# Side-chain preferences of a minibinder against a cytochrome c domain-containing protein

The target was a bacterial cytochrome c domain-containing protein.

Target sequence: MPKTNKNIGSKNSRIWIAWIFVITLFGGYLYQQGSSPLKALANAPSPAEIEQGKKLFAQNCSSCHGVEGVGQNPESPNGGMLAEGGYLAPALNGTGHAWHHPNSVLFKTIKHGSIASDSSMRAFSNSLSDKEIVMIIHYFKSLWPDPIREKHSNLNKEEV

Starting minibinder sequence: MTEEERERKRRKLRRAKADARAMLKYYENPNSEMYKRIQKFLDEATDDNFDEYEEYYLEYISPL

In silico complex, binder last:
């Protein structure tokens, strides 16, 4: 006959439940710690992340980068320096040069603003979280043709 | 080419090189293709050849 009775089994259950609780909390803590922006950008997004990124893009990006990332001037998708000064916002839909830049540079450009001295692309670190920036990048990468997205994936492996 | 056009091209090259030098901070791996592109541009672009480099710079190097 097993040695379990209500009192002994109850004490063993409390210890076992306590360890399950500790393991669950520690597992939850590790899950949160493992979600860096670059790791998140290396993974495939969920449909919900793309949809949220689309909303964030419309709110924060499309006024300069165009609806669906077509660029400030779709006839000049690479954007760049203007003759009179200033900086034309490039396309983000795969027709411009954004895919030549690794995930780390795409993320840093949104978070910290454009490196280009004449650009009006401000830092978003004070208004967007890292997760929101990741969702924006996932959204505009979803606009890219599959061959472009594959080339960009390979480029990111070289930057590791 | 006019003197004004020449001065405008010189200013564009200086801006492009300043931006390119700043971008090296983002491309920390010297073996990456982008780092090599930036360094080659910094080493080779001059007032005399920037017309040939401008389209390449814009597509393959320039910041977003």
């Amino acid at each position: 006959m097993p040695k379990t009775n209500k009192n002994i089994g109850s004490k063993n259950s409390r210890i076992w439940i306590a360890w399950i609780f500790v393991i669950t909390l520690f597992g939850g803590y590790l899950y949160q710690q493992g979600s860096s922006p670059l790791k998140a950008l290396a993974n495939a997004p969920s449909p919900a992340e793309i949809e949220q990124g689309k909303k964030l893009f419309a709110q924060n990006c499309s006024s300069c980068h165009g609806v669906e990332g077509v660029g400030q001037n779709p006839e000049s998708p690479n954007g760049g320096m203007l003759a009179e000064g200033g900086y034309l916002a490039p396309a983000l839909n795969g027709t411009g040069h954004a895919w030549h830049h690794p995930n780390s540079v795409l993320f840093k450009t949104i978070k910290h603003g454009s490196i280009a001295s004449d650009s009006s692309m401000r830092a978003f670190s004070n208004s967007l979280s890292d997760k929101e920036i990741v969702m924006i990048i996932h959204y505009f990468k979803s606009l890219w043709p599959d061959p472009i997205r594959e080339k960009h994936s390979n480029l990111n492996k070289e930057e590791v | 080419m006019t003197e004004e056009e020449r001065e405008r091209k010189r200013r564009k090259l200086r801006r492009a090189k300043a931006d390119a030098r700043a971008m090296l901070k983002y491309y920390e791996n010297p073996n990456s293709e982008m780092y090599k592109r930036i360094q080659k541009f910094l080493d080779e672009a001059t007032d005399d050849n920037f017309d040939e480099y401008e389209e390449y710079y814009l597509e393959y190097i320039s910041p977003l």

All structures and binding changes described here were predicted by a computational model, and none was observed experimentally.

## The binder's first helix and C-terminal tail

The binder was first changed by p.Tyr26His, p.Tyr60Phe and p.Ser62Tyr, and predicted binding was impaired. The binder shifted on the target, with Tyr62 lying against target Met81 and Tyr87 and hydrogen-bonding to target Asp118. However, the smaller His26 no longer reached target Val105, and Phe60 lost the packing that tyrosine had made with target His100. These losses may have outweighed the gain. The starting design remained the parent sequence, the best design so far and the basis of the next mutant.

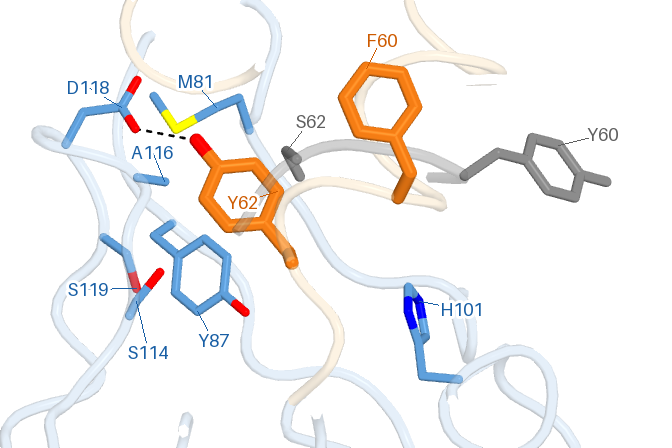
The p.Ser62Tyr and p.Tyr60Phe swaps near target Met81, Tyr87, His101 and Asp118, with the old binder laid onto the new pose (old side chains gray, new ones orange, target residues blue). Here and below, any dashes link polar atoms that lie close in one sampled model; the text follows the consensus of the predictions, so the two can differ.

For predicted binding, the combination of p.Tyr27His, p.Glu59Asp and p.Pro63Tyr was severely detrimental. In the parent sequence, Tyr27 hydrogen-bonded to target His101 and rested on target Pro102 and Val105, while the Pro63 backbone bonded to target Tyr87. The mutant could not be placed reliably on the target, so the fate of these contacts was unknown.

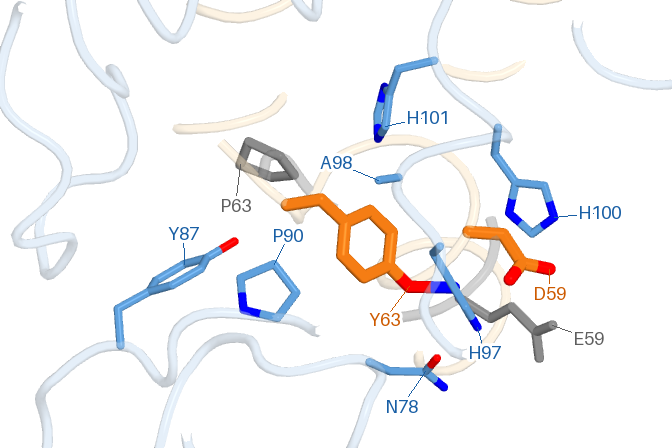
The p.Pro63Tyr and p.Glu59Asp swaps, with target Asn78, Tyr87, His97 and His100.

The swaps p.Ala22Ile, p.Tyr60Leu and p.Pro63Asp greatly weakened modelled affinity. Again, no dependable binding arrangement emerged. Removing the ring that lay against target His100, or replacing a rigid proline with a charged residue beside target Ala116, could have contributed.

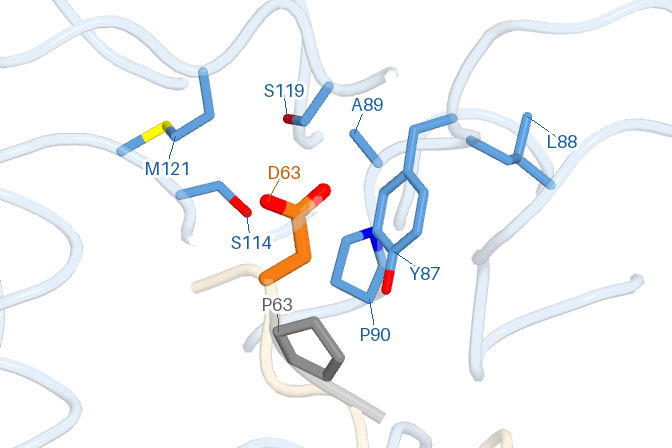
The p.Pro63Asp swap near target Tyr87, Pro90 and Ser114, with the mutant laid onto the earlier design's pose.

With p.Asp19His, p.Tyr26Trp and p.Asp48Glu, the computed outlook for binding was positive. Trp26 kept the tyrosine's contacts with target Val105, Lys108 and Ile115 and extended to target Thr109, suggesting that a broader ring suited this largely nonpolar patch. His19 gave up the aspartate's hydrogen bond to the target Ser117 backbone but packed against target Ile115 as well as Ala116. Position 48 made no lasting contact before or after. Although no single swap could be credited, all three passed into the new parent sequence.

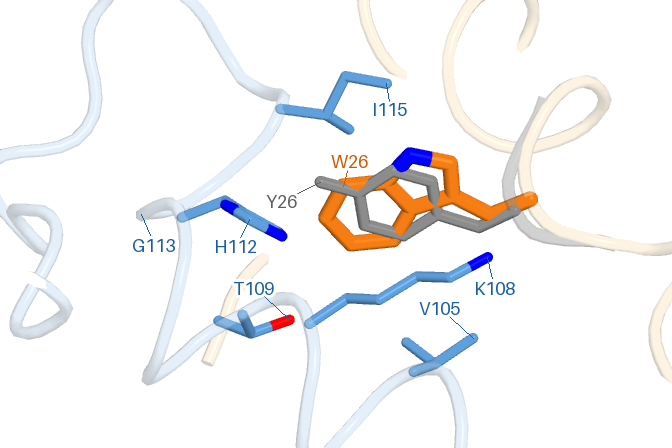
The p.Tyr26Trp swap beside target Val105, Lys108, Thr109 and Ile115.

## The target's histidine cluster and acidic C-terminus

The binder was next altered by p.Glu33Arg, p.Met34Gln and p.Ser62Gly, and a predicted enhancement of binding followed. Glu33 had only grazed the like-charged target Glu158, whereas Arg33 formed a salt bridge and a backbone hydrogen bond with it. Gln34 retained the methionine's packing on target His100, bonded to that residue's backbone and reached target Leu155. The Gly62 backbone bonded to target His101 in addition to His97, perhaps because glycine let the tail turn more freely. This mutant became the parent sequence.

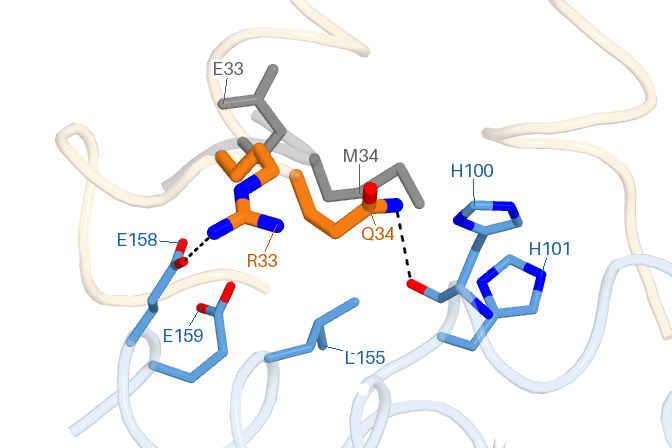
The p.Met34Gln and p.Glu33Arg swaps, with target His100, Leu155 and Glu158.

Together, p.Gln34Asn, p.Glu59Pro and p.Leu64Gln were highly detrimental to computed binding. Leu64 had nestled among target Ala98, His101, Leu106 and Thr109, but the polar Gln64 touched only the threonine. Pro59 lost the glutamate's hydrogen bonds to target Asn78 and His100. Asn34 kept its bond to the target backbone, so the other two swaps seemed the likelier causes.

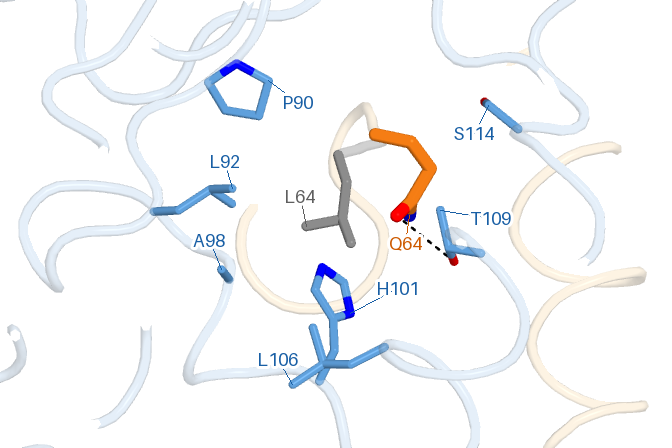
The p.Leu64Gln swap among target Ala98, His101, Leu106 and Thr109.

## The binder's first helix and the adjoining loop

The swaps p.Arg8Glu, p.Ala22Pro and p.Ile61Met left predicted affinity about where it was. Positions 8 and 22 still met target Ala83 and Ile115, respectively, and position 61 still only brushed target His101. Some contacts lapsed elsewhere without evident net cost, and the parent sequence was retained.

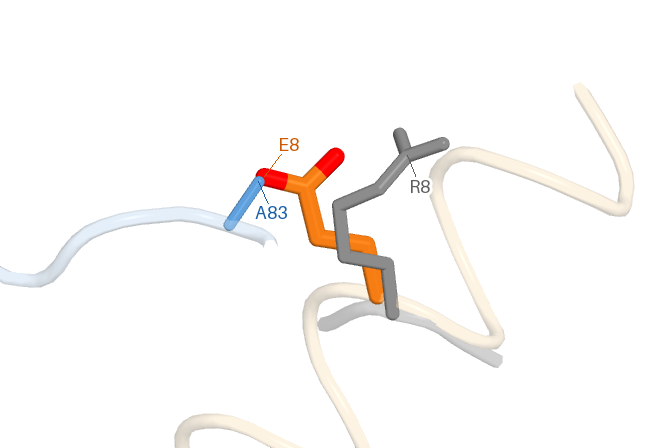
The p.Arg8Glu swap next to target Ala83.

For p.Arg15Lys, p.Tyr27Arg and p.Ser32Asn, the modelled binding outlook was strongly negative. Lys15 preserved the salt bridge to target Asp118 but lost the hydrogen bonds that the branched arginine head had made to the backbones of target Leu82 and Gly86. Arg27 gained a salt bridge to target Glu159 while leaving target Val105, and Asn32 bonded to the backbone of target Glu158 instead of to Glu159. Charge pairing apparently could not replace the lost packing and hydrogen bonds.

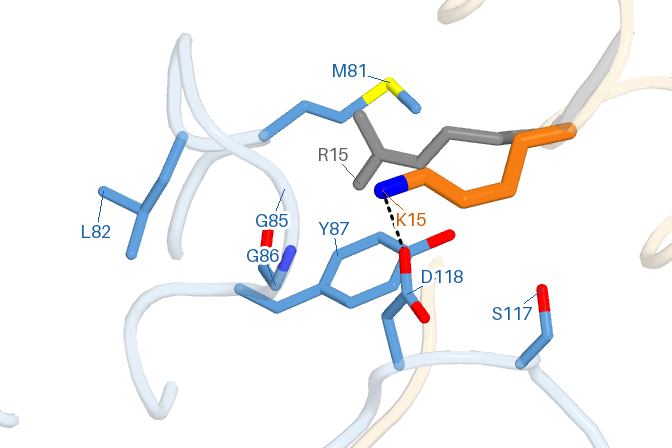
The p.Arg15Lys swap, with target Met81, Leu82, Gly86 and Asp118.

When the binder was changed by p.Trp26Ser, p.Tyr27Val and p.Arg33His, the result was a large predicted impairment. Neither Ser26 nor Val27 held a stable contact, whereas the aromatic pair had covered target Pro102, Val105, Lys108, Thr109 and Ile115. His33 hydrogen-bonded to target Glu158 without the salt bridge. The small side chains at 26 and 27 were probably too short to span the gap.

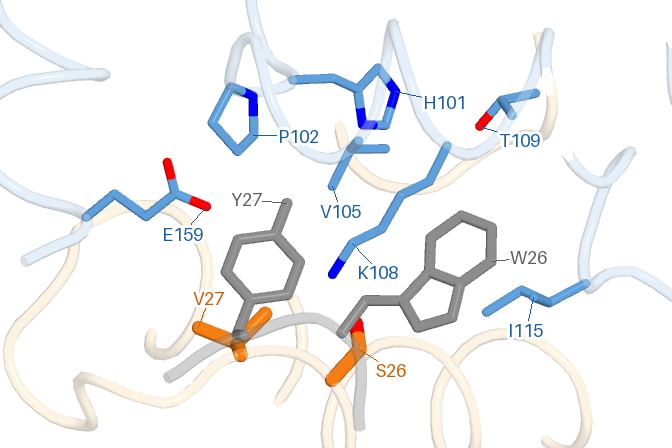
The p.Trp26Ser and p.Tyr27Val swaps, with target Pro102, Val105, Lys108 and Ile115.

## The target surface around Met81 and Tyr87

For expected binding, p.Arg15Thr, p.Glu59Gln and p.Pro63Ile were very detrimental. Of the arginine's partners, Thr15 kept only target Met81, and Gln59 failed to reproduce the glutamate's hydrogen bonds despite its similar size. Ile63 maintained the proline's contacts and added target Ile115, which pointed toward the lost polar interactions as the more probable cost.

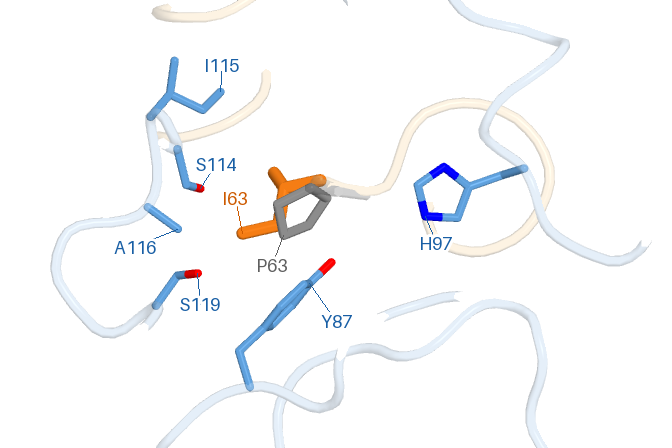
The p.Pro63Ile swap near target Tyr87, His97, Ile115 and Ala116.

Introducing p.Arg15Lys, p.Glu59Arg and p.Pro63Tyr weakened predicted affinity. Tyr63 reached further than proline, adding hydrogen bonds to target Tyr87 and Asp118. Yet Lys15 again lacked the bonds to the target backbone, and Arg59 scarcely met target Asn78 and His100. Richer contacts at the tail seemed insufficient to compensate.

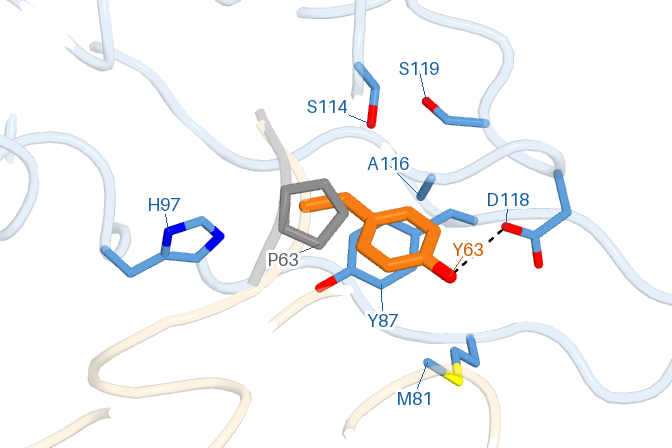
The p.Pro63Tyr swap, with target Met81, Tyr87 and Asp118.

The computed outlook for binding with p.His19Asn, p.Arg33Pro and p.Leu58Glu was negative. Asn19 and Glu58 gained hydrogen bonds to the backbones of target Ala116 and Met81, respectively. Against this, position 19 lost its packing on target Ile115, and Pro33, which had neither a charge nor a backbone NH, merely rested against target Glu158. These losses plausibly dominated.

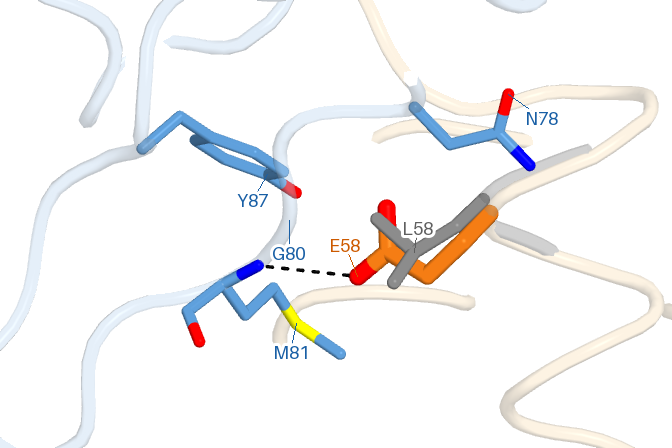
The p.Leu58Glu swap beside target Asn78, Gly80 and Met81.

## The binder's third helix and tail

The parent sequence was modified by p.Arg15Gln, p.Asn29Pro and p.Leu64Ile, and modelled binding was impaired. The neutral Gln15 bonded to target Tyr87 but could not form the salt bridge with target Asp118, and Pro29 lost a bond to the target Glu158 backbone. Ile64 kept target His101 and Leu106 but not Ala98 or Thr109, suggesting that this pocket was sensitive to shape as well as hydrophobicity.

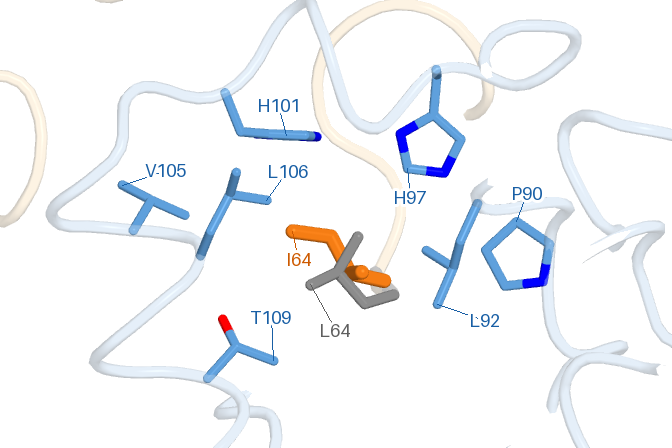
The p.Leu64Ile swap among target His101, Leu106 and Thr109.

The set p.Ala22Val, p.Tyr57Trp and p.Glu59Ser was predicted to be severely detrimental to binding. Tyr57 had packed against target Met81 and Tyr87 and hydrogen-bonded to the latter, whereas the bulkier Trp57 found no steady partner. Ser59 bonded to target His100 through its backbone but did not reach target Asn78. Val22 still met target Ile115, so the third helix was the more likely source of the decline.

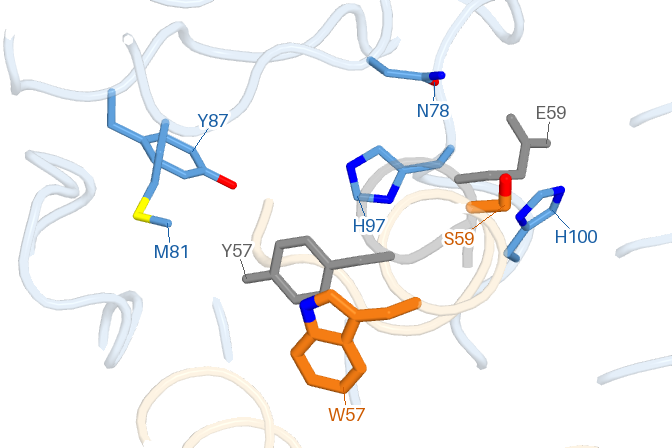
The p.Glu59Ser and p.Tyr57Trp swaps, with target Asn78, Met81, Tyr87 and His100.

The swaps p.Glu59Tyr, p.Gly62Thr and p.Pro63Thr sharply weakened computed affinity. Tyr59 offered packing in place of hydrogen bonds, and Thr63 left target Tyr87 and Ala116 for target His101, although Thr62 kept the glycine's backbone bonds. Binder Arg8 and Arg15 also lost contacts, hinting that changes near the tail disturbed the seating of the first helix.

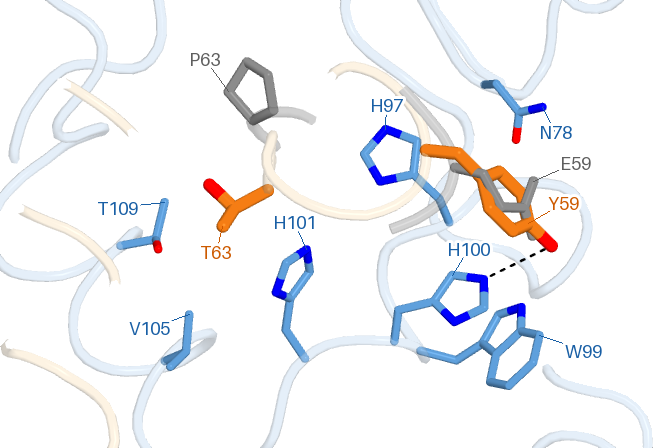
The p.Pro63Thr and p.Glu59Tyr swaps near target Asn78, His97, His100 and His101.

With p.Met23Trp, p.Leu58Lys and p.Pro63Phe, the predicted binding outlook was strongly negative. Trp23 exchanged target Ile115 for His101, and Lys58 lost the leucine's packing on target Gly80 and its backbone bond to target His97. Phe63 kept the proline's partners, but binder Arg8 and Arg15 again lost contacts, possibly because the added bulk altered the fit.

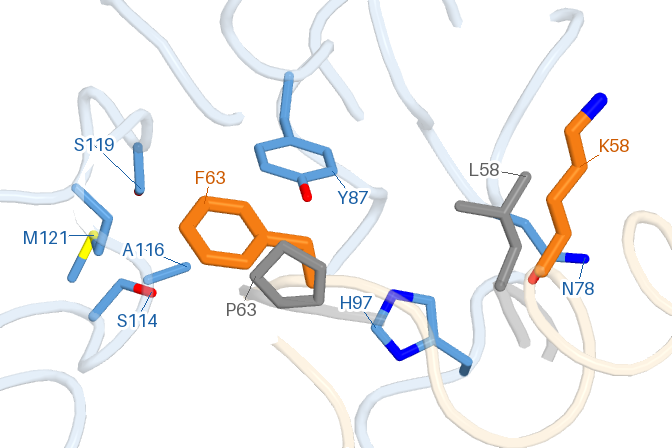
The p.Pro63Phe and p.Leu58Lys swaps, with target Asn78, Tyr87, His97 and Ala116.

## The interface as a whole

The best design carried p.Asp19His, p.Tyr26Trp, p.Glu33Arg, p.Met34Gln, p.Asp48Glu and p.Ser62Gly. It was predicted to bind far better than the starting design, through a confidently modelled interface.

Its sequence was: MTEEERERKRRKLRRAKAHARAMLKWYENPNSRQYKRIQKFLDEATDENFDEYEEYYLEYIGPL

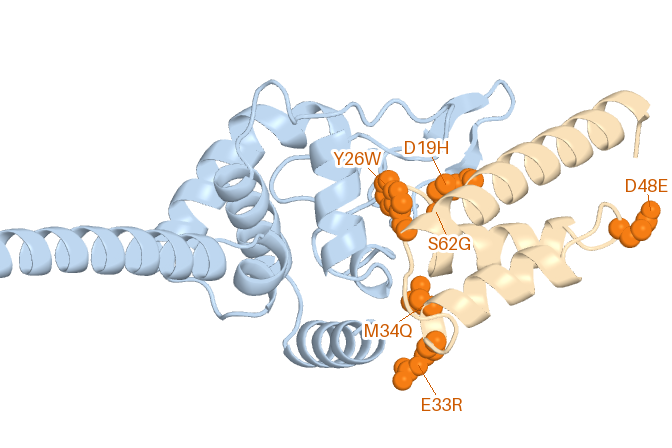
The whole final complex, with the target pale blue, the binder pale orange and the side chains that differ from the start shown as orange spheres.

Because every mutant combined several swaps, preferences at single positions remained inferences. The predictions favored large aromatic residues, Trp26 and Tyr27, over the patch around target Val105, with His19 and Met23 helping to cover target Ile115. They favored arginine at binder position 15, where it engaged both target Asp118 and the nearby backbone, and at position 33, opposite target Glu158. Around target His97, His100 and His101, they favored hydrogen bonding from binder Gln34 and Glu59 and a tail of flexible Gly62, rigid Pro63 and hydrophobic Leu64. Binder Tyr57 suited the neighboring target Met81 and Tyr87.

The predictions disfavored mutants that shrank the aromatic pair, removed either of these arginines, or replaced Glu59, Pro63 or Leu64. Even conservative swaps, such as lysine at 15, glutamine at 59 or isoleucine at 64, shed contacts, and new contacts elsewhere did not restore predicted binding.